Researcher: The binder, a nanobody, covers a helix, the loop after it and a nearby strand on a Vibrio lipoprotein SmpA/OmlA domain-containing protein.

The target is: MKRTTSLSLMMFCLLGMTACSSVETGRPINYSMMERFTLGISTQENVKLTLGHPQAVVYVDDRTVYQYRFLKKTYNTKYIQAVDLVFNKQQRLIDITINDGQNDMLE

The starting binder, numbered sequentially, is: QVQLQESGGGLVQAGGSLRLSCAASGQTSSINQMGWFRQAPGKEREFVALIYWSSGTTYYADSVQGRFTISRDNAETTVYLQMNSLKPEDTAVYYCAALVFYSSGGRGAENYWGQGTQVTVSS

The two are predicted to dock like this:
């Protein structure tokens, strides 16, 4: 059940455990918008304008990693999107890692 | 899955030329862009050149603009880097990269790297 509940942290639906609810954390990541990202060229600002603020920013050596995470659970499915975007010291995109979780109900 | 294999590296004198090739194999139909990065010892991997597969639009790092040319061969899913007026500063392992966007199934995008080919420019 994809729903519009924005701040759905504690809104586990005790009444609708079988059919009525899904729990979402983060924002869905639109991969088609990412097709415009150009390795070596796209900047941190370009990425933020496209995907919004990352859920986490990690600094490793001279690199900056933007992490985007989306989780959707229903009573019988779990869908995860995990995107890491790595930037060099000049704030240019140098690596993309996408890790989609298992999804039993996805069509 | 996409596999990338570079070739064409070697030793060349300053001012000389080399041509690198990168052949892609596997599920290549969804390649969005291919290009070249390089890494000298003790330095981070840096962008060199990139070509968008469908449009043929090219981009270059400032340090190679005017000296390097990226091109492609759609029939063999191969990208080339023509390197002219080489300088000792161009010495590095050159890596081919490909960014693939999948169109369905909850998968998104993935970039692949080749194993690299050494380019050494002697003064």
């Amino acid at each position: 059940m994809k729903r519009t509940t924005s701040l759905s942290l504690m809104m586990f639906c005790l009444l609708g455990m079988t059919a009525c609810s899904s729990v979402e954390t983060g924002r869905p990541i639109n991969y088609s918008m990412m097709e415009r990202f150009t390795l070596g060229i796209s900047t941190q600002e370009n990425v933020k304008l496209t995907l919004g603020h990352p859920q986490a920013v990690v600094y490793v050596d001279d690199r900056t990693v933007y992490q985007y995470r989306f989780l959707k659970k229903t009573y019988n499915t779990k869908y995860i999107q995990a995107v890491d975007l790595v930037f060099n010291k000049q704030q240019r995109l140098i690596d993309i890692t996408i890790n989609d979780g298992q999804n039993d109900m996805l069509e | 899955q996409v596999q990338l294999q570079e070739s064409g590296g070697g030793l060349v004198q300053a001012g000389g030329s080399l041509r690198l090739s990168c052949a892609a194999s596997g599920q290549t139909s969804s390649i969005n862009q291919m290009g070249w990065f390089r890494q000298a010892p003790g330095k981070e991997r840096e962008f060199v050149a990139l070509i968008y597969w469908s449009s043929g639009t090219t981009y270059y790092a400032d340090s190679v603009q005017g000296r390097f040319t990226i091109s492609r061969d759609n029939a063999e899913t191969t990208v080339y880097l023509q390197m002219n007026s080489l300088k000792p500063e161009d010495t590095a392992v050159y890596y081919c990269a490909a960014l693939v966007f999948y169109s369905s199934g909850g998968r998104g995008a993935e970039n692949y790297w080749g194993q690299g080919t050494q380019v050494t420019v002697s003064s």

Modeller: All structures and binding effects here are computed, with no experimental measurements. Each trial edits the best design so far and is compared with it.

Researcher: Is the Y52->R variant, in CDR2, going to bind the target worse?

Modeller: No, it is predicted to bind far better, and the edit is kept. Tyrosine hydrogen-bonds to target T38 and the R36 backbone. Arginine still bonds to T38 but reaches the backbone of E35 and F37 instead. A flexible polar side chain probably suits this helix end better than a rigid ring.

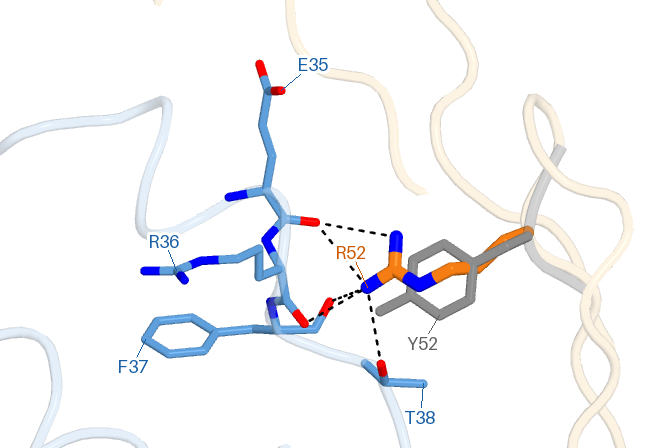
Y52->R beside target E35, R36, F37 and T38, with the old side chain gray, the new one orange and target residues blue. Only one of the repeated predictions is pictured each time, with dashes for its possible hydrogen bonds; only those that persist from model to model count as bonds in the text.

Researcher: Will Q33->Y, in CDR1, let the binder engage the target more strongly?

Modeller: No, far less strongly in the prediction, so glutamine stays. Its amide hydrogen-bonds to the backbone of target F37 and L39, a pairing tyrosine probably cannot copy. The variant's placement is too uncertain to describe.

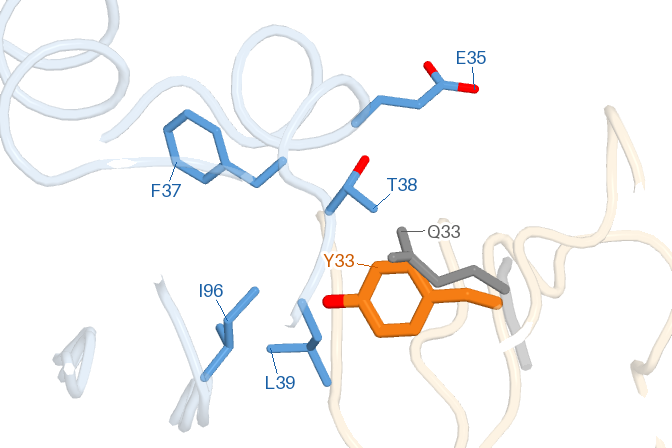
Q33->Y with target E35, F37, T38, L39 and I96.

Researcher: Say what Y59->F, in CDR2, does to the interaction with the target.

Modeller: It is predicted to loosen it, so tyrosine remains. Both rings rest against target T38 and I41, and the contacts don't explain why the hydroxyl matters.

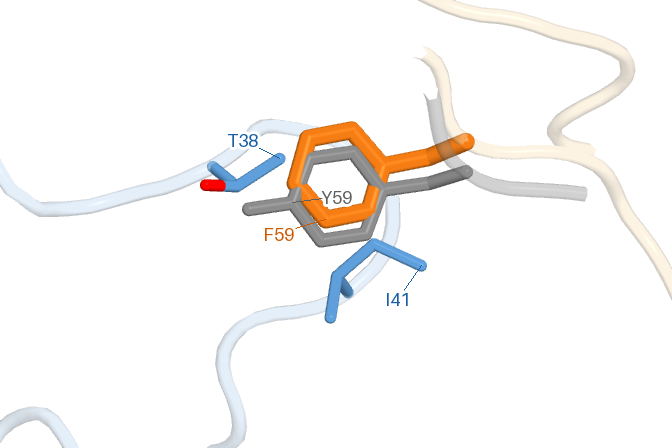
Y59->F beside target T38 and I41.

Researcher: Is Y59->L + F101->I + A109->L, spanning CDR2 and CDR3, going to bind worse?

Modeller: Yes, far worse by prediction, and it is dropped. Beforehand, Y59 lies against target T38 and I41, F101 against M34 and E35, and A109 against I98, with a backbone hydrogen bond too. No reliable arrangement emerges afterward, and no single edit can be blamed.

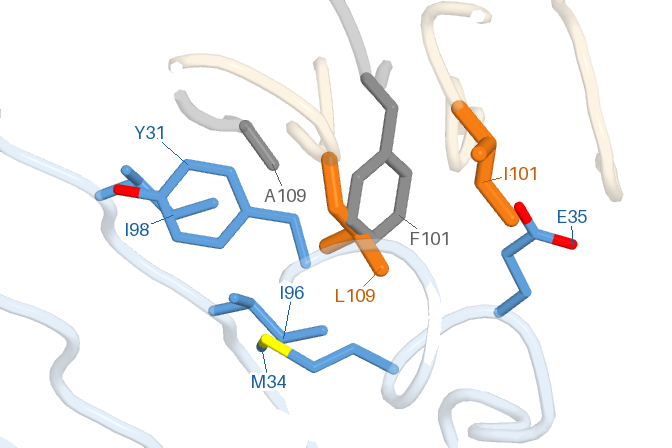
A109->L + F101->I with target Y31, M34, E35, I96 and I98.

Researcher: Will L50->G + R52->K + F101->Y, across the same loops, strengthen engagement?

Modeller: No, predicted binding is much weaker, and the set is discarded. K52 and Y101 add hydrogen bonds to the backbone of target R36 and M34 respectively, while glycine loses leucine's light touch on T38 and L39. Glycine may loosen the binder's own structure, but this trial cannot isolate that.

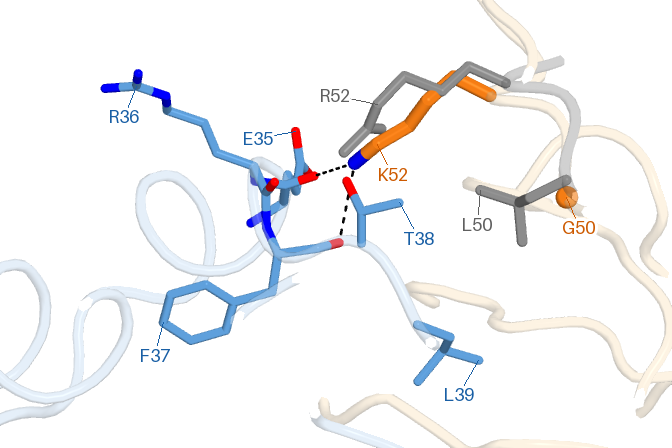
R52->K + L50->G near target E35, R36, F37, T38 and L39.

Researcher: Say what L50->V in CDR2, with E110->R + N111->L in CDR3, does to the interaction.

Modeller: It tightens the modelled interaction, and all three carry forward. Positions 50 and 110 only graze the target before and after. Position 111 trades a hydrogen bond to the target's I94 backbone for packing against L39 and D95. Covering nonpolar L39 may help, though the credit belongs to the set.

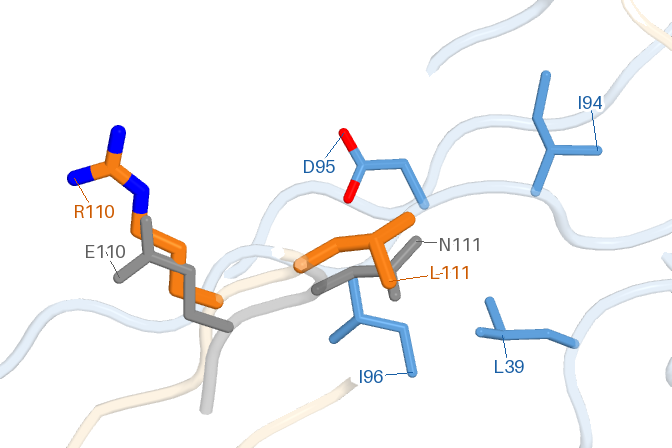
N111->L + E110->R near target L39, I94, D95 and I96.

Researcher: Is the A109->P variant, in CDR3, going to bind worse?

Modeller: No, far better in the prediction, so proline is adopted. Alanine touches target I98 and bonds to its backbone. Proline gives up that bond but nestles against Y31, M34 and I98, while binder G108 gains a hydrogen bond to target D100. The ring plausibly fills a hydrophobic patch and stiffens the loop.

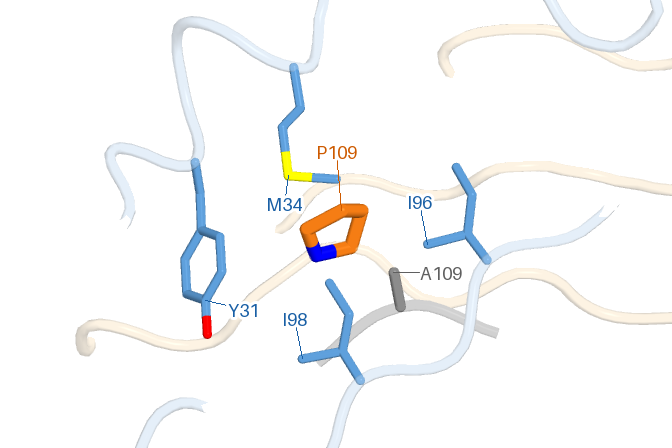
A109->P beside target Y31, M34, I96 and I98.

Researcher: Will L99->W, also in CDR3, let the binder engage more strongly?

Modeller: No, about as strongly by prediction, so leucine stays. Both touch target I96. Tryptophan also reaches M34, but binder P109 loses its contact there, so the changes may cancel.

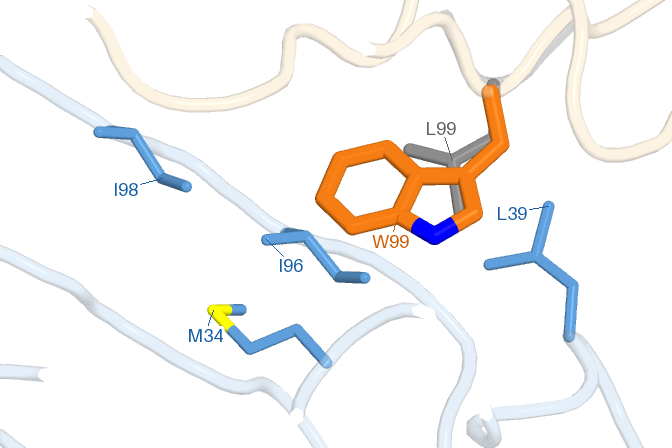
L99->W near target M34, L39, I96 and I98.

Researcher: Say what R52->Q does to the interaction.

Modeller: Nothing notable; the predicted interaction holds, and arginine remains. Glutamine keeps the hydrogen bond to target T38 and loses those to the E35 and F37 backbone. Neither those bonds nor the positive charge seems essential in this design.

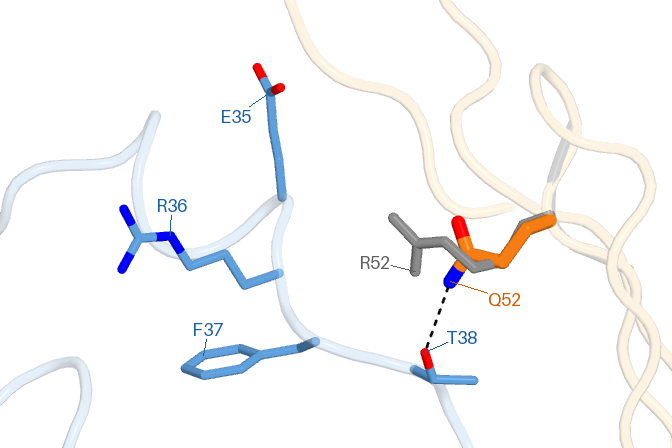
R52->Q beside target E35, R36, F37 and T38.

Researcher: Is R107->K + P109->N + R110->L, all in CDR3, going to bind worse?

Modeller: Yes, it is predicted to bind worse and is set aside. New hydrogen bonds join K107 to the target's D100 backbone, N109 to T97, and L110 to I96, backbone to backbone. But proline's packing disappears, as does the salt bridge R110 makes with target D100 in the best design so far. Those losses may outweigh the gains.

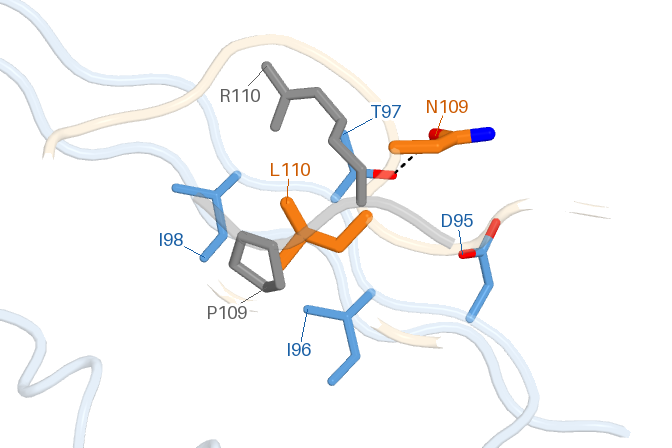
P109->N + R110->L near target D95, I96, T97 and I98, with the old binder laid onto the new pose.

Researcher: Will G108->L, in CDR3, give stronger engagement?

Modeller: No, computed binding is about the same, and glycine is retained. Leucine replaces a backbone hydrogen bond to target D100 with packing on Y31, I98, N99 and D100, while binder P109 loses touch with target M34. It looks like an even trade.

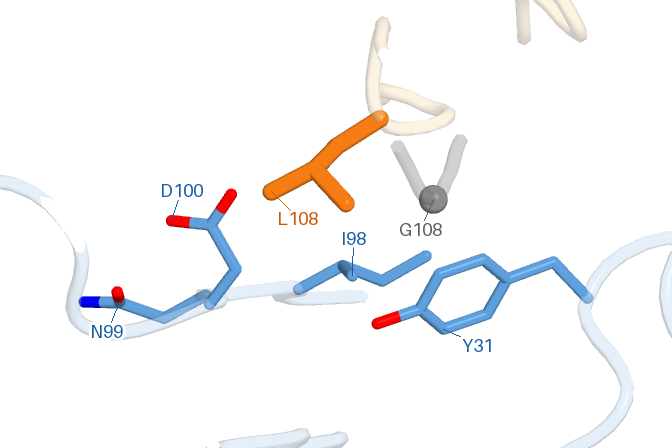
G108->L beside target Y31, I98, N99 and D100.

Researcher: Say what Q33->Y does to the interaction in the best design so far.

Modeller: It loosens the predicted interaction greatly, so Q33 stays. Tyrosine lies against target T38 and L39 and bonds to the L39 backbone, but loses the bond to F37. Binder N32, F37 and F47 also lose contacts, suggesting the bulky ring unsettles its neighbours.

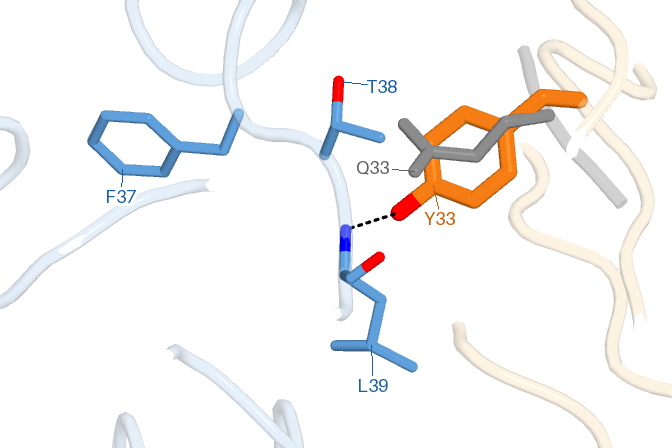
Q33->Y beside target F37, T38 and L39.

Researcher: Is N32->L + R107->K + P109->Y, in CDR1 and CDR3, going to bind worse?

Modeller: Yes, the prediction is far worse, and none is kept. Leucine loses asparagine's hydrogen bond to the target's E35 backbone, and position 107 stays peripheral. Y109 bonds to the target's Y31 backbone and touches M34, I96 and I98, but binder F101 loses M34 and E35. A weaker hold on the helix may be responsible.

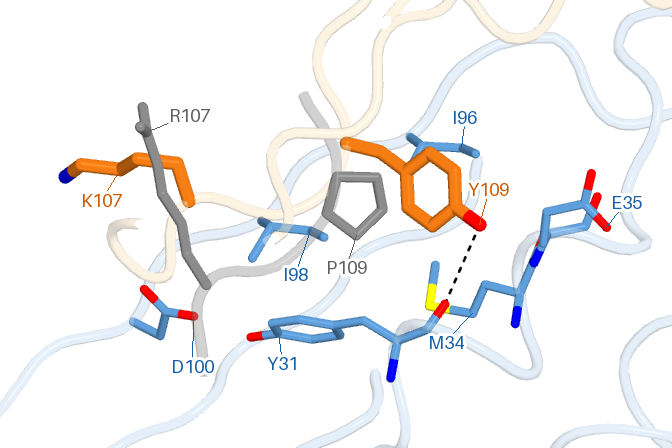
P109->Y + R107->K near target Y31, M34, E35, I96, I98 and D100.

Researcher: Will R107->K alone let the binder engage more strongly?

Modeller: No, about as strongly in the model, so arginine stays. Both merely brush target Y31 and D100. The losses in the combinations containing this edit therefore probably come from the other edits.

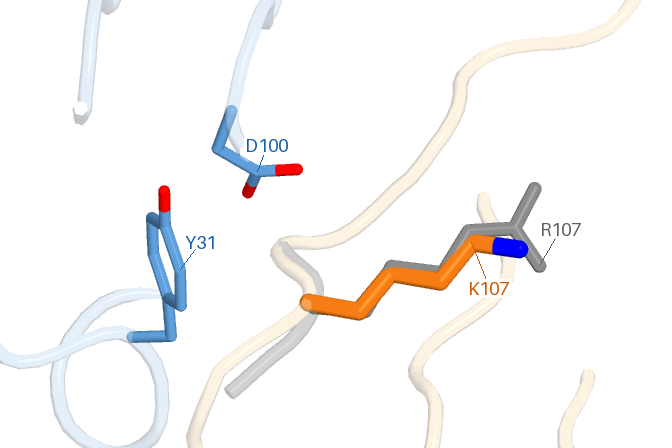
R107->K near target Y31 and D100.

Researcher: Say what L111->V does to the interaction.

Modeller: It is expected to loosen it, and leucine is kept. Valine still touches target L39 but meets I96 instead of D95, while binder N32 and Q33 each lose a contact. The shorter side chain probably fills the space between the target's loop and strand less well.

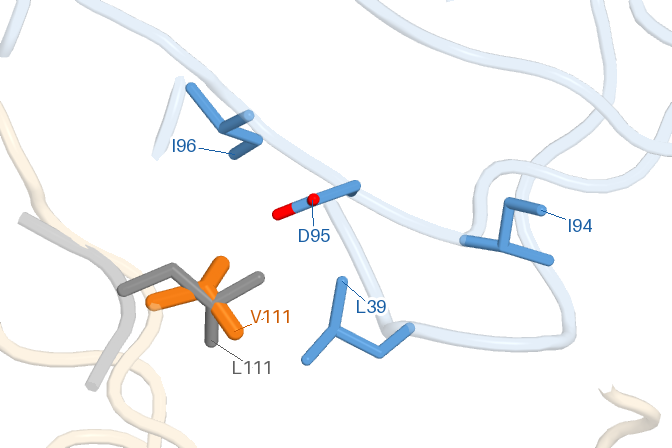
L111->V beside target L39, I94, D95 and I96.

Researcher: Is the L99->G variant going to bind worse?

Modeller: Yes, worse by prediction, so it is dropped. Glycine loses the contact with target I96, and binder F101 slips off target M34. A new salt bridge from binder R52 to target E35 doesn't compensate. Since tryptophan is tolerated, this position seems to need hydrophobic bulk.

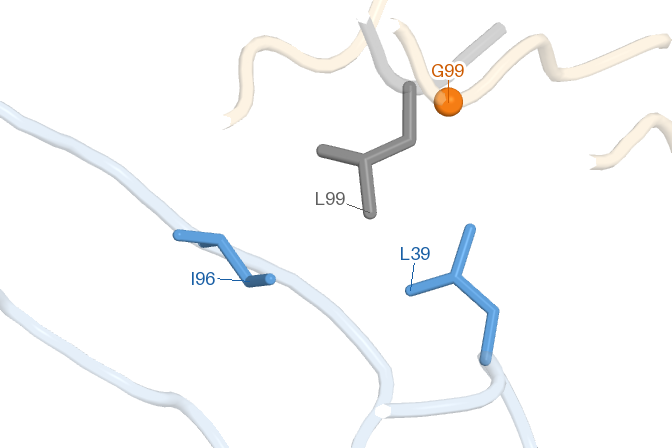
L99->G near target L39 and I96.

Researcher: Will R52->K alone strengthen engagement?

Modeller: No, predicted binding is about equal, and arginine remains. Lysine makes the same hydrogen bonds to target T38 and the E35 and F37 backbone, and also leans on T38. This points to L50->G, F101->Y or both as the trouble in the earlier combination.

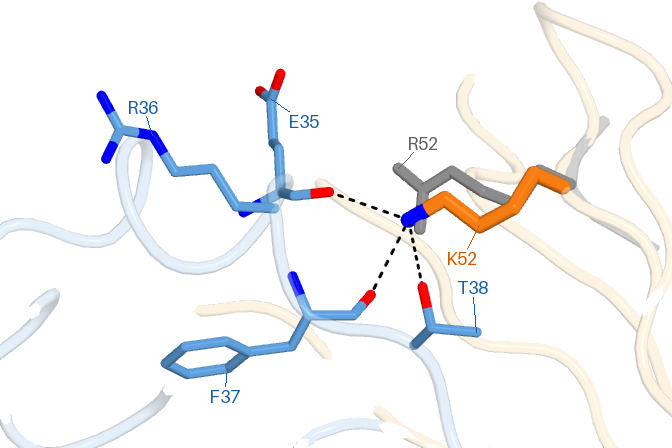
R52->K beside target E35, R36, F37 and T38.

Researcher: Which design is best overall, and what does this target want?

Modeller: The best carries L50->V + Y52->R + A109->P + E110->R + N111->L. It is predicted to bind far better than the start, with a confidently modelled interface.

Its sequence is: QVQLQESGGGLVQAGGSLRLSCAASGQTSSINQMGWFRQAPGKEREFVAVIRWSSGTTYYADSVQGRFTISRDNAETTVYLQMNSLKPEDTAVYYCAALVFYSSGGRGPRLYWGQGTQVTVSS

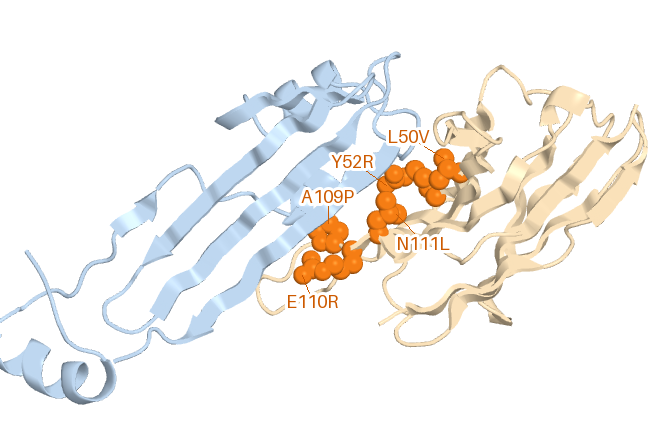
The whole final complex, with the target pale blue, the binder pale orange and side chains that differ from the start as orange spheres.

Modeller: Along the target's helix end and loop, the predictions favor glutamine at binder position 33, bonding to exposed backbone, and a flexible polar residue at 52, bonding to target T38. Arginine, lysine and glutamine all serve there. At 59, tyrosine is preferred to phenylalanine.

Over the target's nonpolar surface, they favor proline at 109 against Y31, M34 and I98, a sizeable hydrophobe at 99 against I96, and leucine at 111 against L39. Binder N32, F101 and R110 also contact the target, though none is edited alone, and positions 107 and 108 tolerate the single edits tried.

The predictions argue against tyrosine at 33 or 52, shrinking 99 or 111, and counting on extra hydrogen bonds to make up for lost packing.